# Shaping a minibinder against a bacterial carbonic anhydrase

A phenylalanine stands out on a mostly helical patch of the target, a bacterial carbonic anhydrase, with arginines, serines and aliphatic side chains for neighbours. The binder is a 65-residue minibinder. Every structure and binding outcome here is computed, and none is measured in an experiment.

Target sequence: MRFCTVINCMDGRVQLPVIQYLQNRFNCEYVDVISEPGPNRILAEQTDSTLIASILSRLTISVDKHQSRQIAVVGHHDCAGNPVSKETQLEHLHKAVQFIARRYPEHTVIGLWVDENWRVEEVC

Starting binder sequence: GKSKLQKLLDRLDELAESKDFKDAEEMEEEFEEFFEDNGGEEFTKQEKMLFEVEMDILINKKFGN

Backbone model:
Amino acid sequence: MRFCTVINCMDGRVQLPVIQYLQNRFNCEYVDVISEPGPNRILAEQTDSTLIASILSRLTISVDKHQSRQIAVVGHHDCAGNPVSKETQLEHLHKAVQFIARRYPEHTVIGLWVDENWRVEEVC
Amino acid sequence: GKSKLQKLLDRLDELAESKDFKDAEEMEEEFEEFFEDNGGEEFTKQEKMLFEVEMDILINKKFGN
Repeated sequence: MRFCTVINCMDGRVQLPVIQYLQNRFNCEYVDVISEPGPNRILAEQTDSTLIASILSRLTISVDKHQSRQIAVVGHHDCAGNPVSKETQLEHLHKAVQFIARRYPEHTVIGLWVDENWRVEEVC
Repeated sequence: GKSKLQKLLDRLDELAESKDFKDAEEMEEEFEEFFEDNGGEEFTKQEKMLFEVEMDILINKKFGN
């Protein structure tokens, strides 16, 4: 059984597109989902260490119990948890990916953007 | 009043501002030593994770970009 992990927005419009993209991109059967409203902002702004610790705790479970070695972080069009421009969301996404990658230096960490047509693009 | 962990985190913030660290590795080593010297083993797993997150945030703020 091959697992990967996604730190995704709770928005229902992005769930299936992201899962399907990752199953193909990482050749994994299952995608463990860690869900927050606007996780790119949360991980980039780093103003709530308790929430970040909770995200990392759940990520550690996926890595340790399911042997996930491949992690994605998601930003998306029309995100209530991060209601800023696409440019700013992408800046948050880059910072979030770098933060996760620093903690998991032997893992693959990518950033995904889901556009206004709900299509997934790998942007970092 | 503040919890024992929150008091330690406040002191970690002060340590982060009080020294010029050469690089992220040195900063991490000093923060881990600070935690150990101040009763780190007495904290719960959840409390240790919170300390690690705060340490990582401070290091990223200084050496991340």

Each mutant is built on the best design so far and compared with it. At first that is the starting design, which has no reliable placement on the target.

## Along the binder's third helix

Binding to the target after M49S+V53E is predicted to be reduced. Both changes replace hydrophobic side chains on helix 3 with polar ones. This may remove surface that could be buried, but neither design is placed firmly enough to tell.

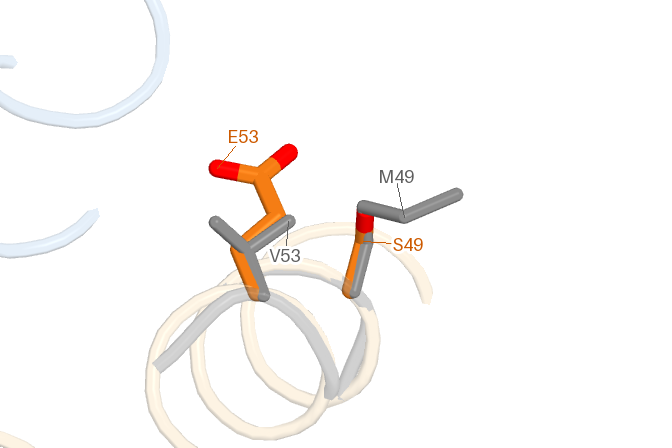
M49S+V53E with the old binder laid onto the new pose, old side chains gray and new ones orange; target residues, blue in close-ups, are too distant to appear. In every panel, a dashed line is a polar contact in that particular model; the text goes by what most predictions agree on, which may be fewer bonds.

The E52Y+E54F mutant is expected to bind less avidly than the starting design. Two helix 3 glutamates become bulky aromatics, and the binder still finds no definite position.

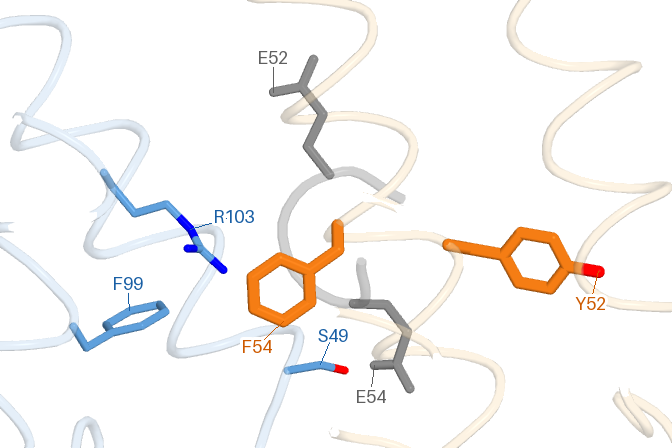
E52Y+E54F with target Ser49, Phe99 and Arg103.

M49I+I57W is a predicted loss for binding. Helix 3 takes a beta-branched residue at 49 and a large indole at 57, with no dependable contacts to explain the result.

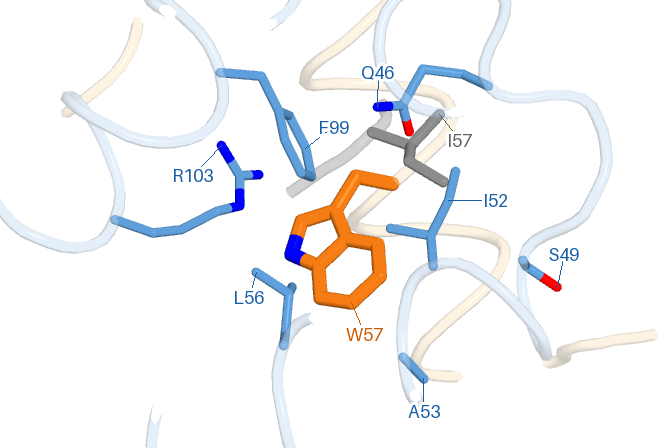
I57W with target residues including Gln46, Ser49 and Phe99.

Incorporating V53M+E54Q is predicted to reduce affinity. A compact valine becomes long and flexible, its neighbour loses a negative charge, and the binding mode stays unresolved.

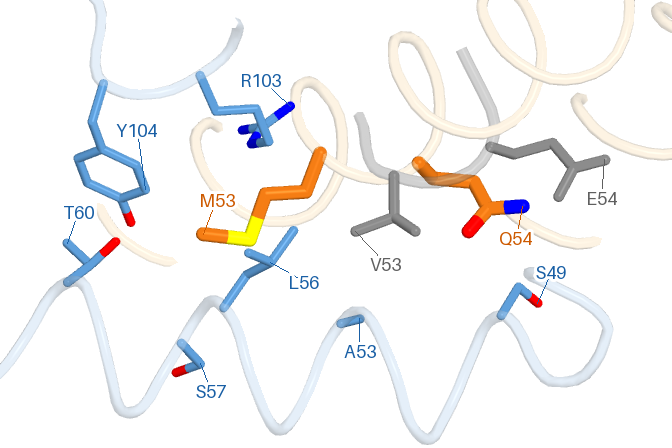
V53M+E54Q with target residues including Ser49, Ala53 and Leu56.

What V53S+N65L does to modelled binding is reduce it. Helix 3 trades a hydrophobic residue for a small polar one, while the terminal loop gains a leucine. Uncertain docking leaves the cause open.

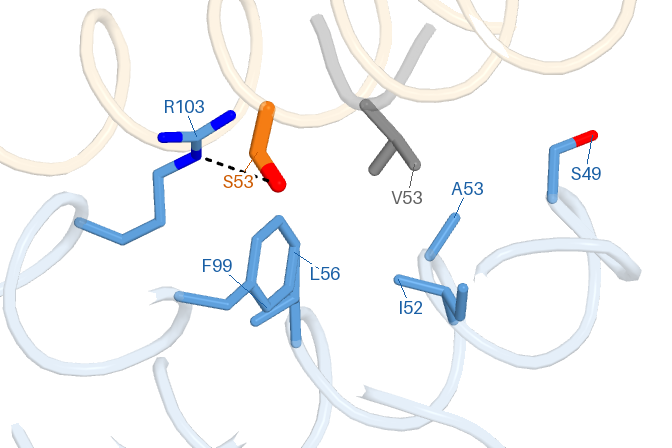
V53S with target residues including Ser49, Ile52 and Ala53.

Note: M49V+N65S is expected to weaken the complex. Both side chains shrink, and valine suits a helix less well than methionine, though there is no trustworthy interface to inspect.

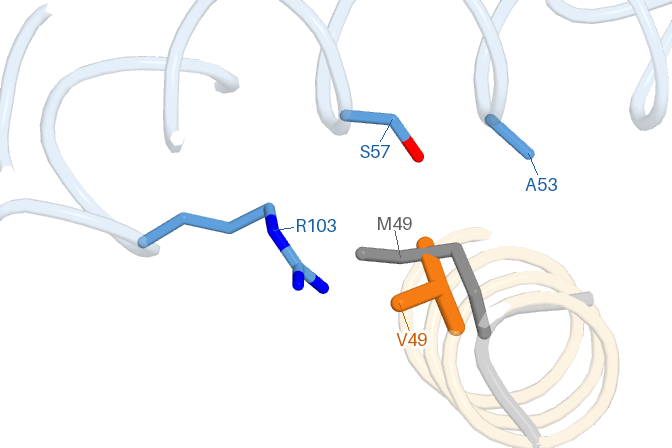
M49V with target Ala53, Ser57 and Arg103.

Predicted binding after M49Y+N60D is reduced. An aromatic ring and a new negative charge on helix 3 leave the placement unsettled, and the starting design remains the best design so far.

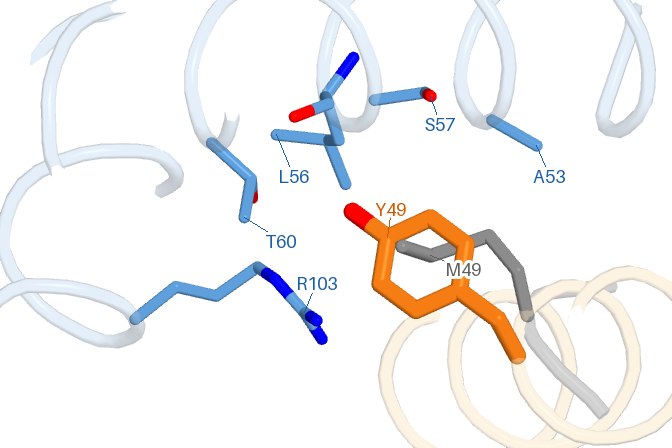
M49Y with target residues including Ala53, Leu56 and Ser57.

The M49L+G64F mutant is expected to bind far more avidly than the starting design, and both changes carry forward. Helix 3 now has a defined position, with binder Leu49 against target Ala53 and Ser57, and binder Phe64 against target Arg102. Leucine favors helices and plausibly fits over these small residues, while a phenyl ring offers arginine a broad surface that glycine lacks. Neither change is tested alone, so the credit belongs to the pair.

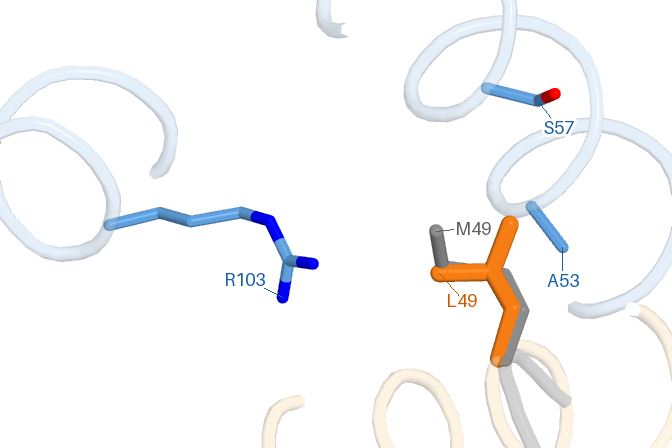
M49L with target Ala53, Ser57 and Arg103.

## Around target Gln46, Phe99 and the arginines

D56E+F64V is a predicted loss for binding. Binder Glu56 keeps the aspartate's contact with target Phe99 and its salt bridge to target Arg103, but Val64 only grazes target Arg102. Losing the ring's packing is the likelier cause.

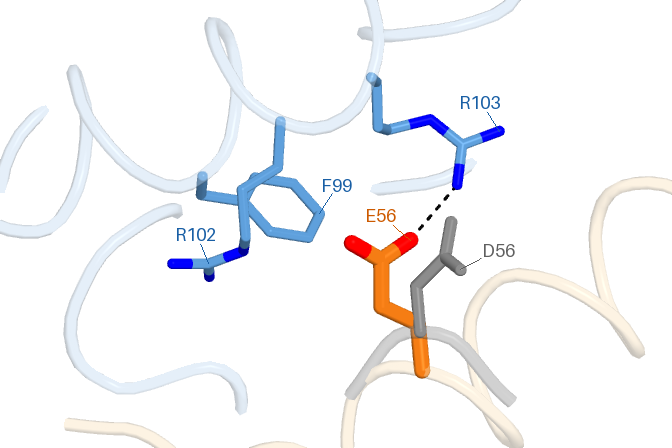
D56E with target Phe99, Arg102 and Arg103.

Incorporating I59Y+F64D is predicted to reduce affinity sharply, and the binder loses its defined position. Beforehand, binder Ile59 brushes target Arg102 and Phe64 rests on it. Aspartate could in principle pair with that arginine, but alongside the bulkier Tyr59 it appears no substitute for the ring.

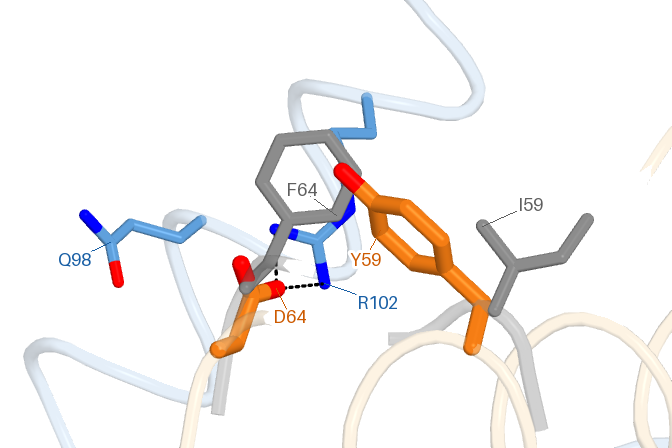
I59Y+F64D with target Gln98 and Arg102.

What I57Q+I59N does to computed binding is reduce it greatly. Polar amides replace binder Ile57, which lies against target Gln46 and Ser49, and the more peripheral Ile59. Docking becomes unreliable, suggesting that hydrophobic bulk matters here even opposite polar residues.

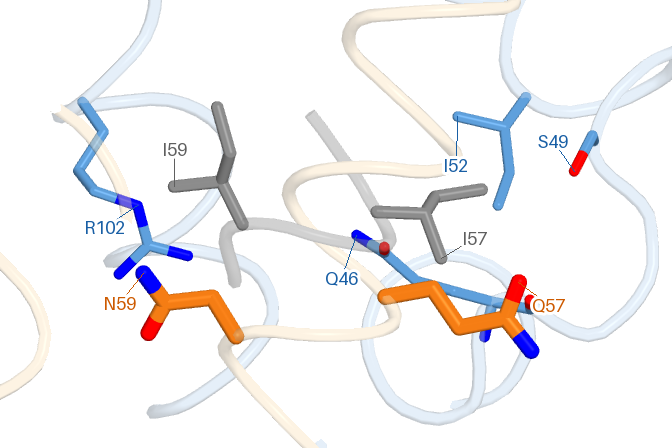
I57Q+I59N with target Gln46, Ser49, Ile52 and Arg102.

Note: I57M+F64D is expected to weaken the complex severely. Methionine keeps binder position 57 hydrophobic, but the ring on target Arg102 is gone and no clear binding mode remains. Both mutants containing Asp64 fare very poorly, which implicates that change without isolating it.

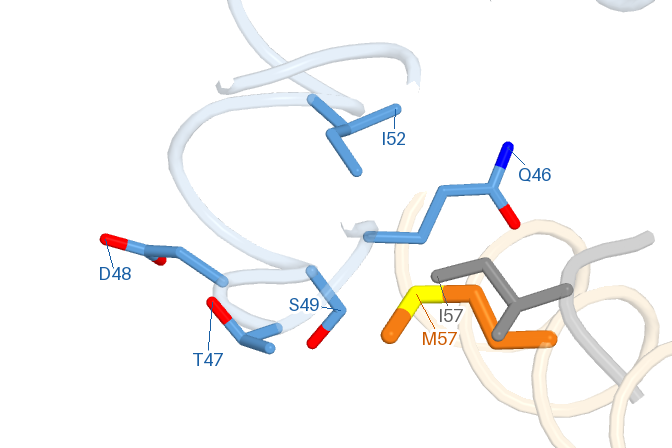
I57M with target residues including Gln46, Ser49 and Ile52.

Binding after D56M+N60D is predicted to improve, and both changes join the best design so far. Binder Met56 gives up the aspartate's salt bridge to target Arg103 and instead lies across target Leu56, Phe99 and Arg103. Binder Asp60 keeps the asparagine's hydrogen bond to target Gln46, adding contact with Phe99 and a salt bridge to Arg102.

Nearby, binder Glu52 gains packing against target Arg103, and binder Ile57 against target Phe99. Fuller burial of the phenylalanine, with a charge suitably placed at its edge, may explain the gain. N60D also appears in the unfavorable M49Y+N60D mutant, so its value may depend on context.

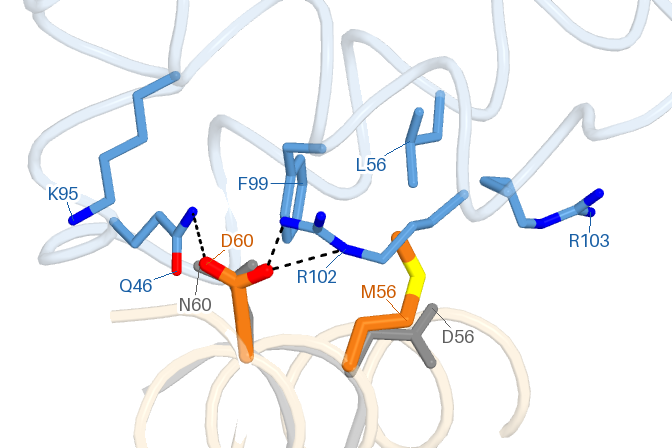
D56M+N60D with target residues including Gln46, Leu56, Phe99, Arg102 and Arg103.

## Around target Ser49 and Ala53

The L15F+E54H mutant is expected to bind about as well as the best design so far and is not kept. Binder position 15, on helix 1, has no lasting target contact with either side chain. Binder Glu54 only skims target Ser49 and His54 makes no consistent contact, while binder Leu50 loses its packing against target Ala53.

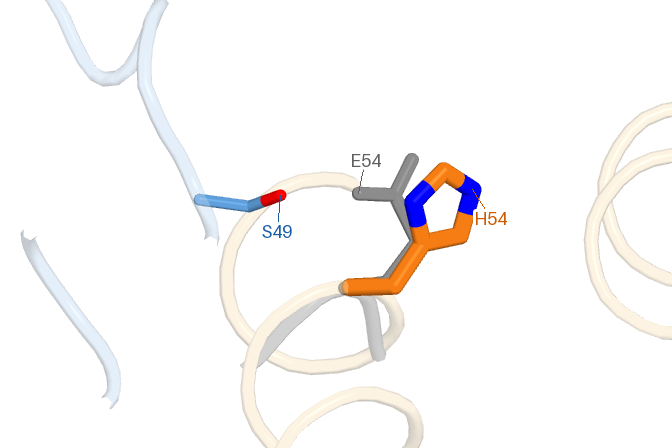
E54H with target Ser49.

Q46D+E54D is predicted to be binding-neutral and is also set aside. Binder position 46 loses a faint contact with target Ala53, while the shorter Asp54 forms a hydrogen bond to target Ser49. The effects may cancel, or the bond may be worth little in competition with water.

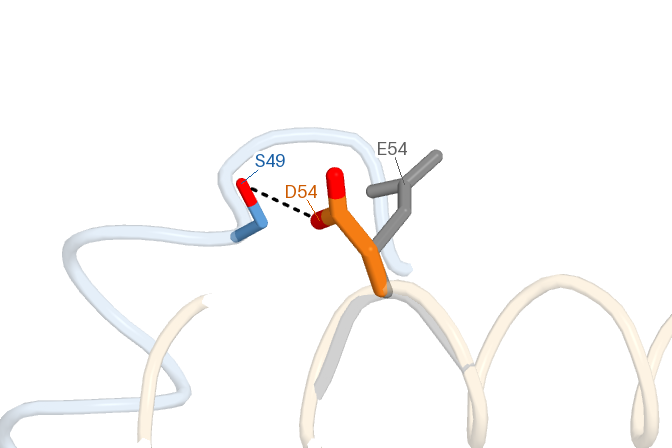
E54D with target Ser49.

Incorporating E52V+V53N is predicted to reduce affinity drastically, leaving the binder without a credible placement. Valine cannot reproduce the salt bridge from binder Glu52 to target Arg103. Asparagine puts a polar amide where binder Val53 nestles among target Ser49, Ile52 and Ala53. Either disruption could account for the loss.

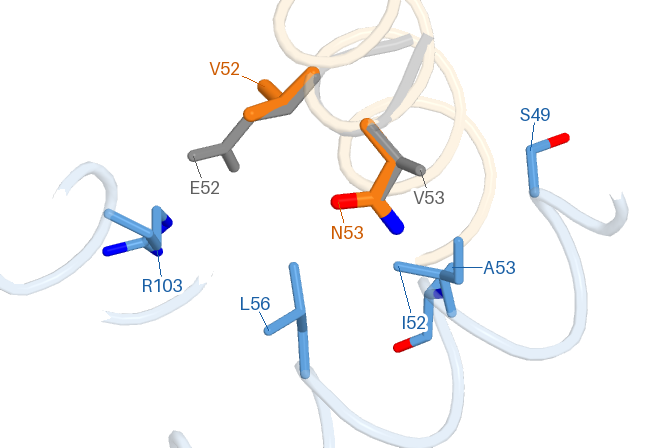
E52V+V53N laid onto the earlier design's pose, with target Ser49, Ile52, Ala53, Leu56 and Arg103.

What D13H+E54H does to predicted binding is improve it, and both changes carry forward. Binder His54 hydrogen-bonds to target Ser49 and rests against it, where glutamate hardly reached. Binder Leu50 shifts from target Ala53 to Ser49, while position 13, on helix 1, has no persistent contact before or after.

An imidazole may suit this serine by supplying both a polar partner and a flat surface. However, the same histidine makes no such contacts in the neutral L15F+E54H mutant. The contacts do not explain how the helix 1 changes matter, so His54 cannot take sole credit.

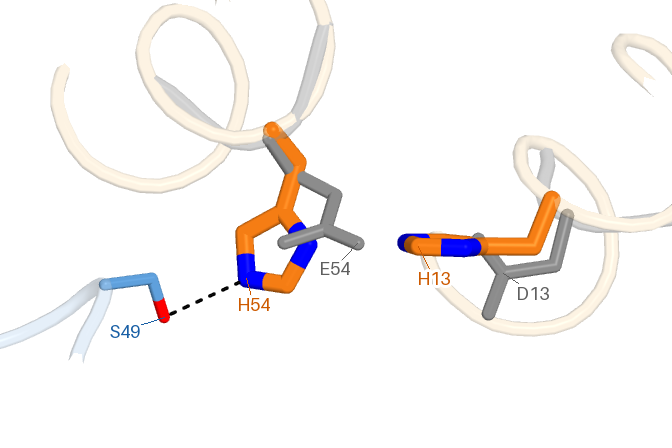
D13H+E54H with target Ser49.

Note: I57T+N65Q is expected to weaken the complex. Binder Thr57 still meets target Gln46 and Phe99 but no longer reaches Ser49, and binder His54 loses its hydrogen bond to that serine. The binder's terminal residue merely exchanges a glancing contact with target Lys95 for similar ones with Ala44 and Gln46. Looser packing around the serine seems the likelier cause.

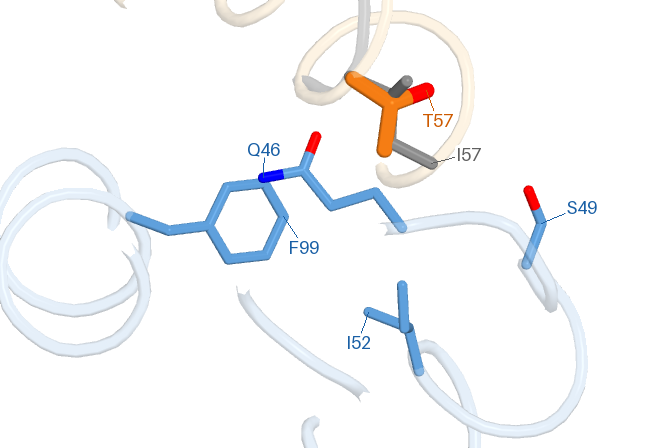
I57T with target Gln46, Ser49, Ile52 and Phe99.

## The whole interface

The best design overall is D13H+M49L+E54H+D56M+N60D+G64F. It is predicted to bind far better than the starting design, through a confidently modelled interface on helix 3.

Final binder sequence: GKSKLQKLLDRLHELAESKDFKDAEEMEEEFEEFFEDNGGEEFTKQEKLLFEVHMMILIDKKFFN

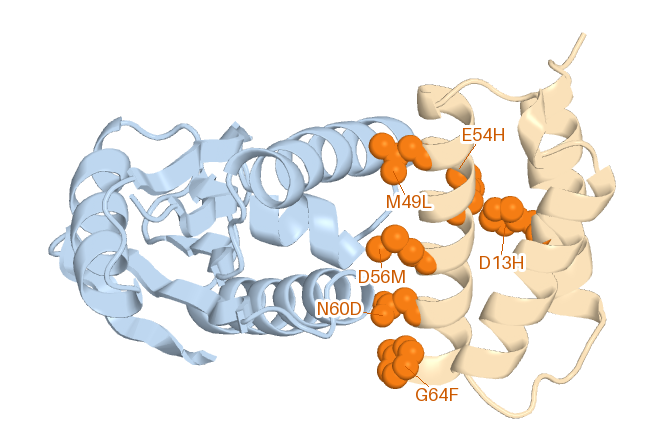
The final complex, with the target pale blue, the binder pale orange and side chains that differ from the start as orange spheres.

The predictions favor a helix with a continuous hydrophobic face. Binder Leu49, Leu50 and Val53 cover the target helix from Ser49 to Ser57, and binder Met56 and Ile57 meet target Phe99. An aromatic ring at binder position 64 suits target Arg102.

Polar side chains are favored along the edges. Binder Glu52 pairs with target Arg103, His54 hydrogen-bonds to target Ser49, and Asp60 hydrogen-bonds to target Gln46, although its salt bridge to Arg102 does not persist in the final model.

The predictions disfavor polar replacements at binder positions 53 and 57, removing the acid at 52, and valine or aspartate at 64. Because every mutant carries two changes, these preferences for single positions remain inferences.